# Shaping a minibinder against a Streptomyces ferredoxin

This site on a Streptomyces ferredoxin poses a problem of mixed chemistry. Its largely helical surface sets alanine, valine, leucine and proline beside tyrosine, glutamine and positively charged arginines. A binder has to cover the nonpolar parts without stripping water from polar groups and leaving them unpaired.

The structures here are computed rather than measured, so read every effect on binding as a prediction.

Target sequence: MAETTTPTDVPTGALPLPLPALGMLSDAHRRGSRCAWCSTALTAETAVDAGERTAEDGGQLFPRGCRRCAAVAAYRLLQQHAPACDVCKVSAACPTAVAAVRLMREGGL

Starting minibinder, 84 residues: NLLRSKRFRREITEEVVKILSELGGSPEAIRKDLEEAFERFKDSEEDTGLAAILSIVHKFAKKKSEEEIVKAQDRVFEAYKRLA

Predicted structure:
């Protein structure tokens, strides 16, 4: 279910967006001050939470992204999630799918 | 909400039927599922409507490879954007 140490409950939790390989993330990316994908500097208004998680080295990550990169990541999450989700197979009411689509639209995808 | 638009419903249905028939889906079953989704979600937020349309791909492609499913979803999403 959840891919982070924080339980993912519907529908208000941050989506655990798929990140680039850990070796590509600097301290700024791990703290969420720069987009995990394109490295642009983030503000409170522009940042999209990519889901808190624990790195392999035990360090806590607070990754964030710009709206566009988060939208692309949300589409990839939807493609990974939907084949394994019984709700998505029979209905689109799944909170994960709806949240992913919201991010896709908010990012102009 | 686009799911209330008769023109959008007709046009997106024809595109989705075309796409999923290539995967072996029954046009009648695809139309039925789309109509049910339109009626169920016509009063919902637009994000829910798009999610519903994209989810139909998985119902008719569940025995297909991951690559085929992704391609079908891409095509349905592109059709949605073109017609929206």
């Amino acid at each position: 279910m959840a891919e982070t140490t924080t339980p993912t409950d519907v529908p208000t939790g941050a989506l655990p967006l798929p990140l680039p390989a850990l070796g590509m993330l600097s301290d700024a990316h791990r703290r969420g001050s720069r987009c995990a994908w394109c490295s642009t500097a983030l503000t409170a208004e522009t940042a999209v939470d990519a889901g808190e998680r624990t790195a392999e080295d035990g360090g806590q990550l607070f990754p964030r992204g710009c709206r566009r990169c988060a939208a692309v990541a949300a589409y990839r999450l939807l493609q990974q999630h939907a084949p394994a989700c019984d709700v998505c197979k029979v209905s689109a009411a799944c909170p994960t799918a709806v949240a992913a689509v919201r991010l896709m639209r908010e990012g102009g995808l | 909400n686009l799911l209330r638009s008769k023109r959008f419903r007709r046009e997106i249905t024809e595109e989705v039927v075309k796409i999923l028939s290539e995967l072996g889906g029954s046009p009648e079953a695809i139309r039925k599922d789309l109509e049910e989704a339109f009626e169920r979600f016509k009063d919902s937020e637009e994000d829910t409507g798009l999610a519903a349309i994209l989810s139909i791909v998985h119902k008719f492609a569940k025995k297909k490879s991951e690559e085929e499913i992704v391609k079908a979803q891409d095509r349905v999403f592109e059709a949605y954007k073109r017609l929206a």

Every substitution is made in the binder. Each trial is compared with the parent sequence, meaning the best design up to that point.

## 1. H58->W + Q73->T

Together, H58->W + Q73->T are expected to hurt binding. In the parent sequence, H58 in helix 3 rests against target A82 and P83, while Q73 in helix 4 grazes target Y75 and Q79. The variant cannot be placed reliably on the target. Tryptophan may be too bulky, but its effect cannot be separated from that of threonine, and neither is kept.

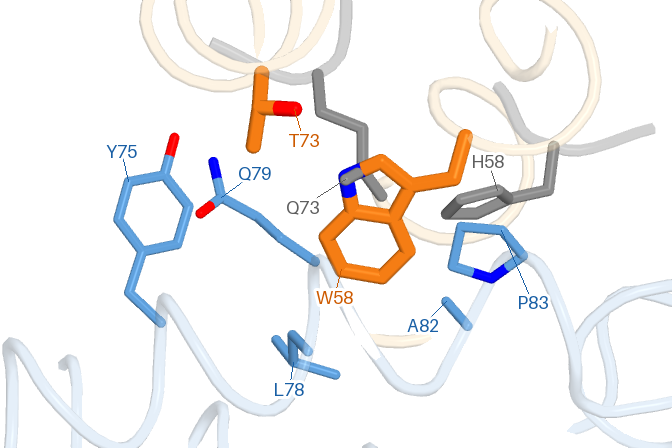
H58->W + Q73->T near target Y75, Q79, A82 and P83, with old side chains in gray, new ones in orange and target residues in blue. In every panel, a dashed line is a polar contact in that particular model; the text follows the consensus of the predictions, so the two can differ.

## 2. E46->D + Q73->R

The pair E46->D + Q73->R is expected to hurt greatly and is discarded. Binder E46, in a loop, forms a salt bridge with target R105. Aspartate keeps the charge but shortens the reach, and arginine at binder position 73 brings positive charge toward a site that already carries arginines. Either could matter, although the variant's binding geometry is too uncertain to tell.

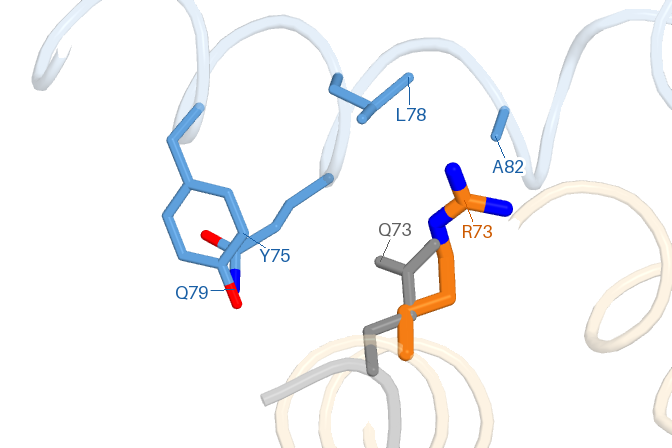
Q73->R beside target Y75, L78, Q79 and A82.

## 3. V70->L + F77->R

With V70->L + F77->R, both in helix 4, the expected harm is large. Binder V70 touches target Q79, and binder F77 lies against target Y75, M104 and L109. Putting a charge into that mostly hydrophobic cluster is plausibly costly, though the larger leucine may contribute. No dependable complex emerges, and the parent sequence stays.

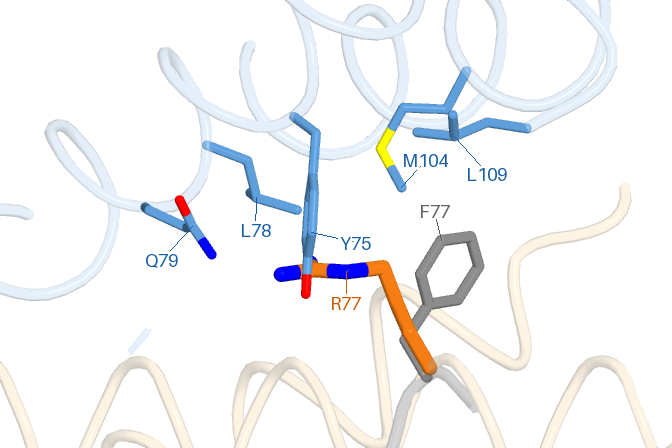
F77->R overlaid on the parent's pose, near target Y75, M104 and L109.

## 4. Q73->I

On its own, Q73->I is expected to hurt severely, so it is dropped. The binder's glutamine makes only glancing contact with target Y75 and Q79, yet the isoleucine variant has no clear placement. A branched side chain unable to hydrogen-bond may suit these polar neighbors poorly. Even a lightly engaged position can be sensitive.

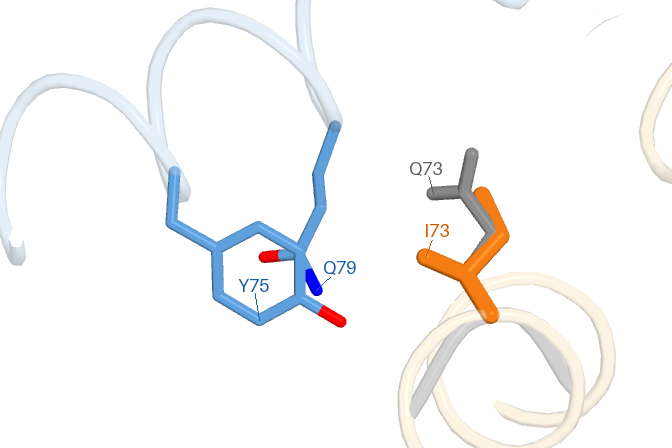
Q73->I overlaid on the parent's pose, beside target Y75 and Q79.

## 5. H58->F + Q73->H

The combination H58->F + Q73->H is expected to help. Binder F58 keeps the contacts with target A82 and P83, now through a nonpolar ring that probably matches them better. Binder H73 hydrogen-bonds to target Y75 and Q79 and presses against both, as well as target L78. Elsewhere, binder E45 gains a salt bridge to target R102, while binder K81 loses its hydrogen bond to the target L109 backbone.

The credit cannot be divided between the substitutions, and both enter the parent sequence.

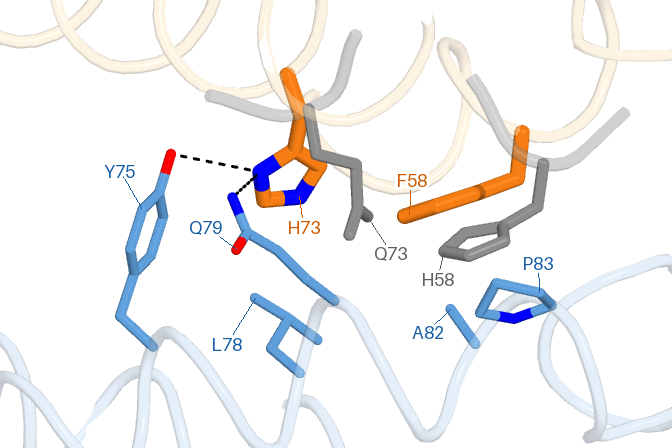
H58->F + Q73->H with target Y75, L78, Q79, A82 and P83.

## 6. E46->N

The loop substitution E46->N is expected to hurt considerably. Glutamate pairs with target R105, whereas the shorter, neutral asparagine finds no lasting partner. Neighboring binder D47 gains contact with target R105 but loses its salt bridge to target R102. This suggests that the loop relies on charge pairing in this arrangement, and E46 is retained.

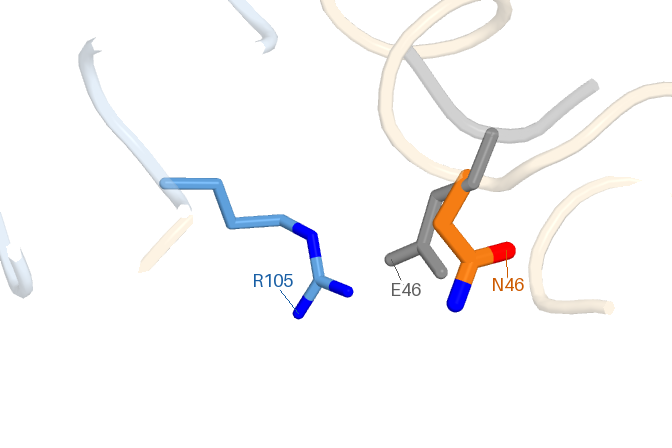
E46->N beside target R105.

## 7. R40->Y + F58->S

Making R40->Y + F58->S is expected to hurt a great deal. Binder R40 in helix 2 skims target S91, and tyrosine holds no consistent contact there. Binder S58 still meets target A82 and P83, but presumably covers them less well than a ring. Binder H73 also loses its side-chain hydrogen bonds to target Y75 and Q79, gaining a backbone bond with the former. The parent sequence is unchanged.

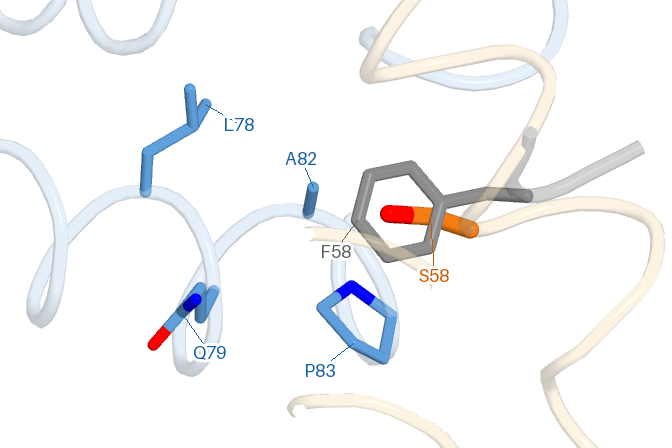
F58->S near target L78, Q79, A82 and P83.

## 8. F58->Y + F77->M

For F58->Y + F77->M, the expectation is that they hurt substantially, and neither is adopted. Tyrosine adds a hydroxyl to the ring facing nonpolar target A82 and P83. Methionine replaces the flat ring beside target Y75, M104 and L109 with a flexible chain. Either might spoil the fit, but there is no trustworthy model of the new contacts.

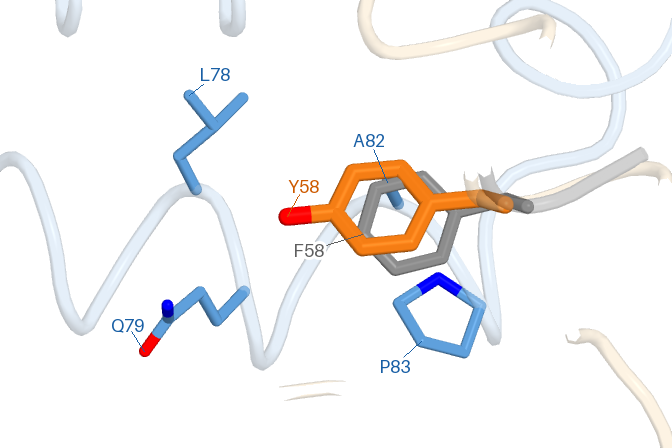
F58->Y overlaid on the parent's pose, near target L78, Q79, A82 and P83.

## 9. E46->D + A52->G

Pairing E46->D + A52->G is expected to hurt sharply. In the parent sequence, E46 pairs with target R105, and A52 in helix 3 touches target A92. Aspartate may fall short of the arginine, while glycine removes a methyl group and tends to destabilize helices. The variant's position on the target is unresolved, so both explanations are tentative. Neither substitution goes forward.

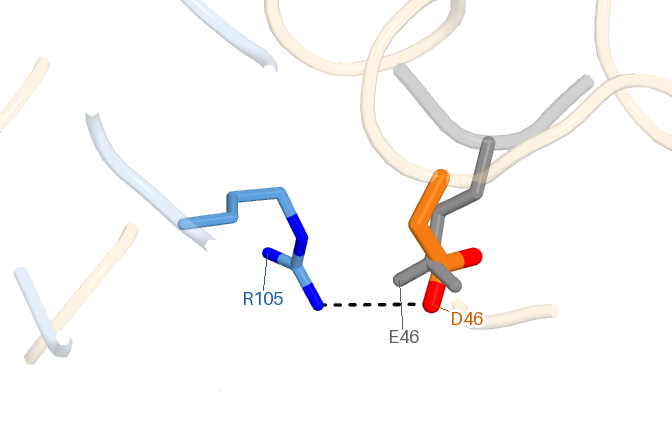
E46->D beside target R105.

## 10. A52->H

Introducing A52->H is expected to hurt markedly, and alanine stays. Histidine still touches target A92, but binder F41 loses contact with target A93, as does binder T48 with target V98. Binder L54 gains contact with target L78. In this parent sequence, the larger side chain seems to disturb nearby packing without earning a hydrogen bond.

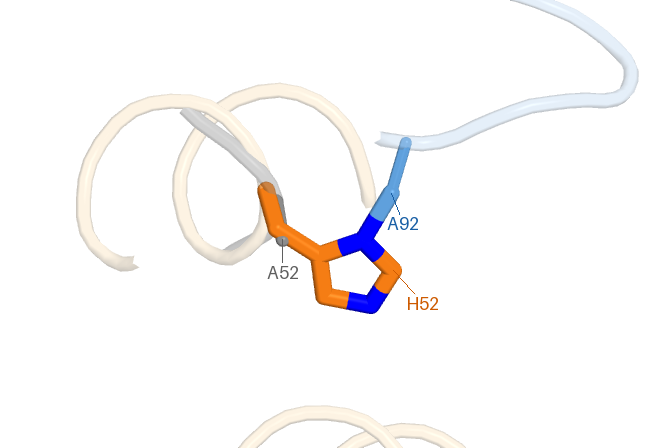
A52->H beside target A92.

## 11. G25->L + L50->I

Jointly, G25->L + L50->I are expected to help, and both are carried forward. Binder position 25 lies in a loop with no persistent target contact before or after. In helix 3, binder I50 meets target V101 and R105 just as leucine does, while binder D74 loses a backbone hydrogen bond with target Y75. These contacts do not explain the gain.

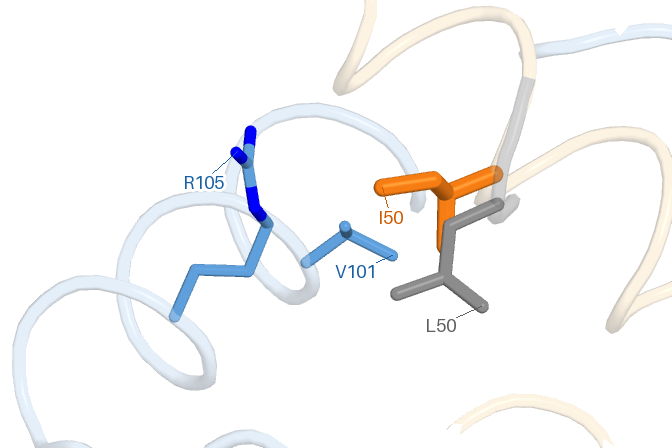
L50->I against target V101 and R105.

## 12. I50->L + H73->Q

Restoring starting residues through I50->L + H73->Q is expected to hurt greatly. Leucine maintains contact with target V101 and R105, but glutamine only brushes target Y75 and Q79, giving up histidine's hydrogen bonds. That loss is a plausible cause, though it is not isolated. New hydrogen bonds from binder S55 to the target A92 backbone and from binder D74 to target Y75 apparently fail to compensate. The parent sequence stands.

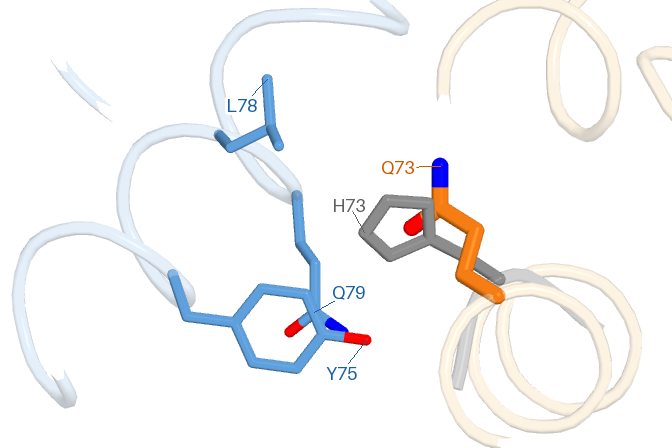
H73->Q near target Y75, L78 and Q79.

## 13. I50->L + F58->H

The reversions I50->L + F58->H are expected to hurt heavily and are set aside. Binder position 50 keeps target V101 but loses R105, and binder position 58 keeps target A82 but loses P83. Binder H73 also gives up its hydrogen bond to target Q79. Despite some gains elsewhere, thinner packing along helix 3 may account for the result.

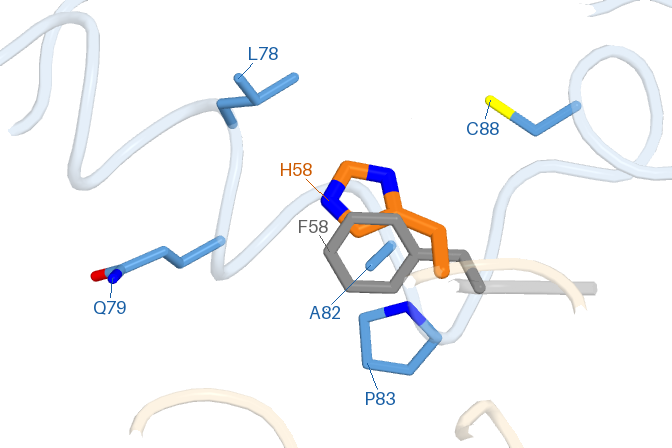
F58->H near target L78, Q79, A82, P83 and C88.

## 14. F58->A + F77->Y

Taken together, F58->A + F77->Y are expected to hurt severely. Alanine removes the ring that covers target A82 and P83, and tyrosine adds a polar group near target M104 and L109. Lost surface or an unpaired hydroxyl could be responsible, but no convincing bound arrangement is available to check. Both phenylalanines remain.

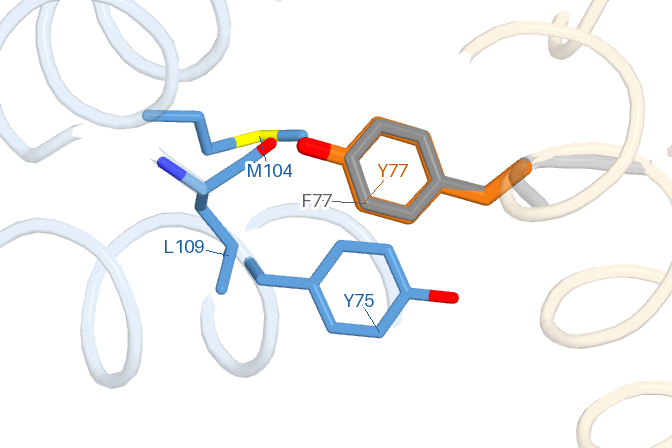
F77->Y overlaid on the parent's pose, beside target Y75, M104 and L109.

## 15. A52->H

In the current parent sequence, A52->H is expected to help, and it is kept. Where alanine only grazes target S91 and A93, histidine hydrogen-bonds to the backbone of target C88, and the binder shifts on the site. Binder R40 and F41 gain contact with target V90, and F41 trades target A93 for S91. Binder E45 loses its salt bridge to target R102, and binder E46 no longer rests on target R105.

The same substitution is expected to hurt in trial 10, whose parent sequence lacks only G25->L + L50->I. One or both of those changes may allow a placement that accommodates histidine, so a substitution has to be judged in its background.

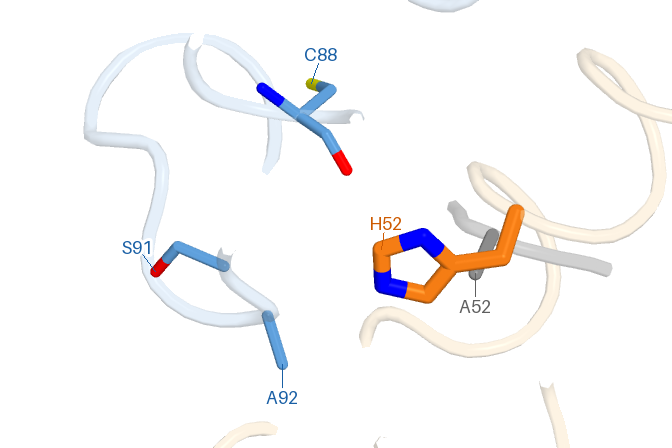
A52->H near target C88, S91 and A92, with the old binder overlaid on the new pose.

## 16. A51->F + H73->L

The substitutions A51->F + H73->L are expected to hurt by a wide margin and are rejected. Binder A51 in helix 3 sits against target L78, where a phenyl ring may not fit. Binder H73 touches target Q79 and has a backbone hydrogen bond with target Y75, and leucine offers these neighbors no polar side chain. Without a reliable complex, the cause stays uncertain.

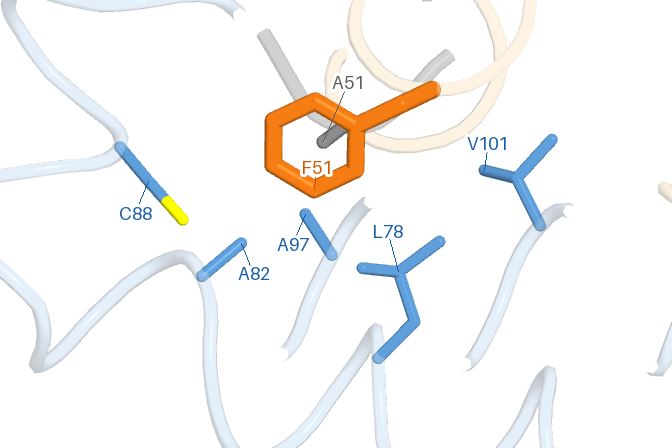
A51->F among target L78, A82, C88, A97 and V101.

## The resulting design

The best design comes from trial 15 and carries G25->L + L50->I + A52->H + H58->F + Q73->H. Its interface is modeled with confidence, and it is predicted to bind far better than the start.

Final sequence: NLLRSKRFRREITEEVVKILSELGLSPEAIRKDLEEAFERFKDSEEDTGIAHILSIVFKFAKKKSEEEIVKAHDRVFEAYKRLA

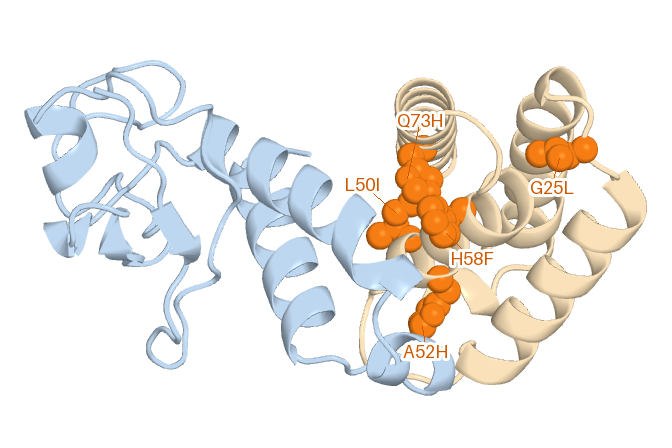
The final complex, with the target in pale blue, the binder in pale orange and side chains that differ from the start as orange spheres.

## What this target wants from a binder

The predictions favor phenylalanine at binder position 58, against target P83, and at binder position 77, against target Y75, M104 and L109. Variants that replace either phenylalanine fare much worse, although each also carries another substitution.

Around target Y75 and Q79, they favor polar partners: histidine at binder position 73, alongside binder D74, which hydrogen-bonds to both and forms a salt bridge with target R76. They also favor an acidic binder loop. In the final model, its D47 pairs with target R105, while its E46 and T48 lie against target A92 and V98.

Histidine at binder position 52 reaches the target C88 backbone, but is favored only in the background containing L25 and I50. In that arrangement, binder F41 covers target V90, S91 and A92, and the nonpolar binder residues A51 and L54 meet target L78.

The predictions argue most directly against asparagine at binder position 46 and isoleucine at 73. Paired substitutions suggest also avoiding a shorter acid at 46, bulk at 51, and small or polar replacements for the rings at 58 and 77.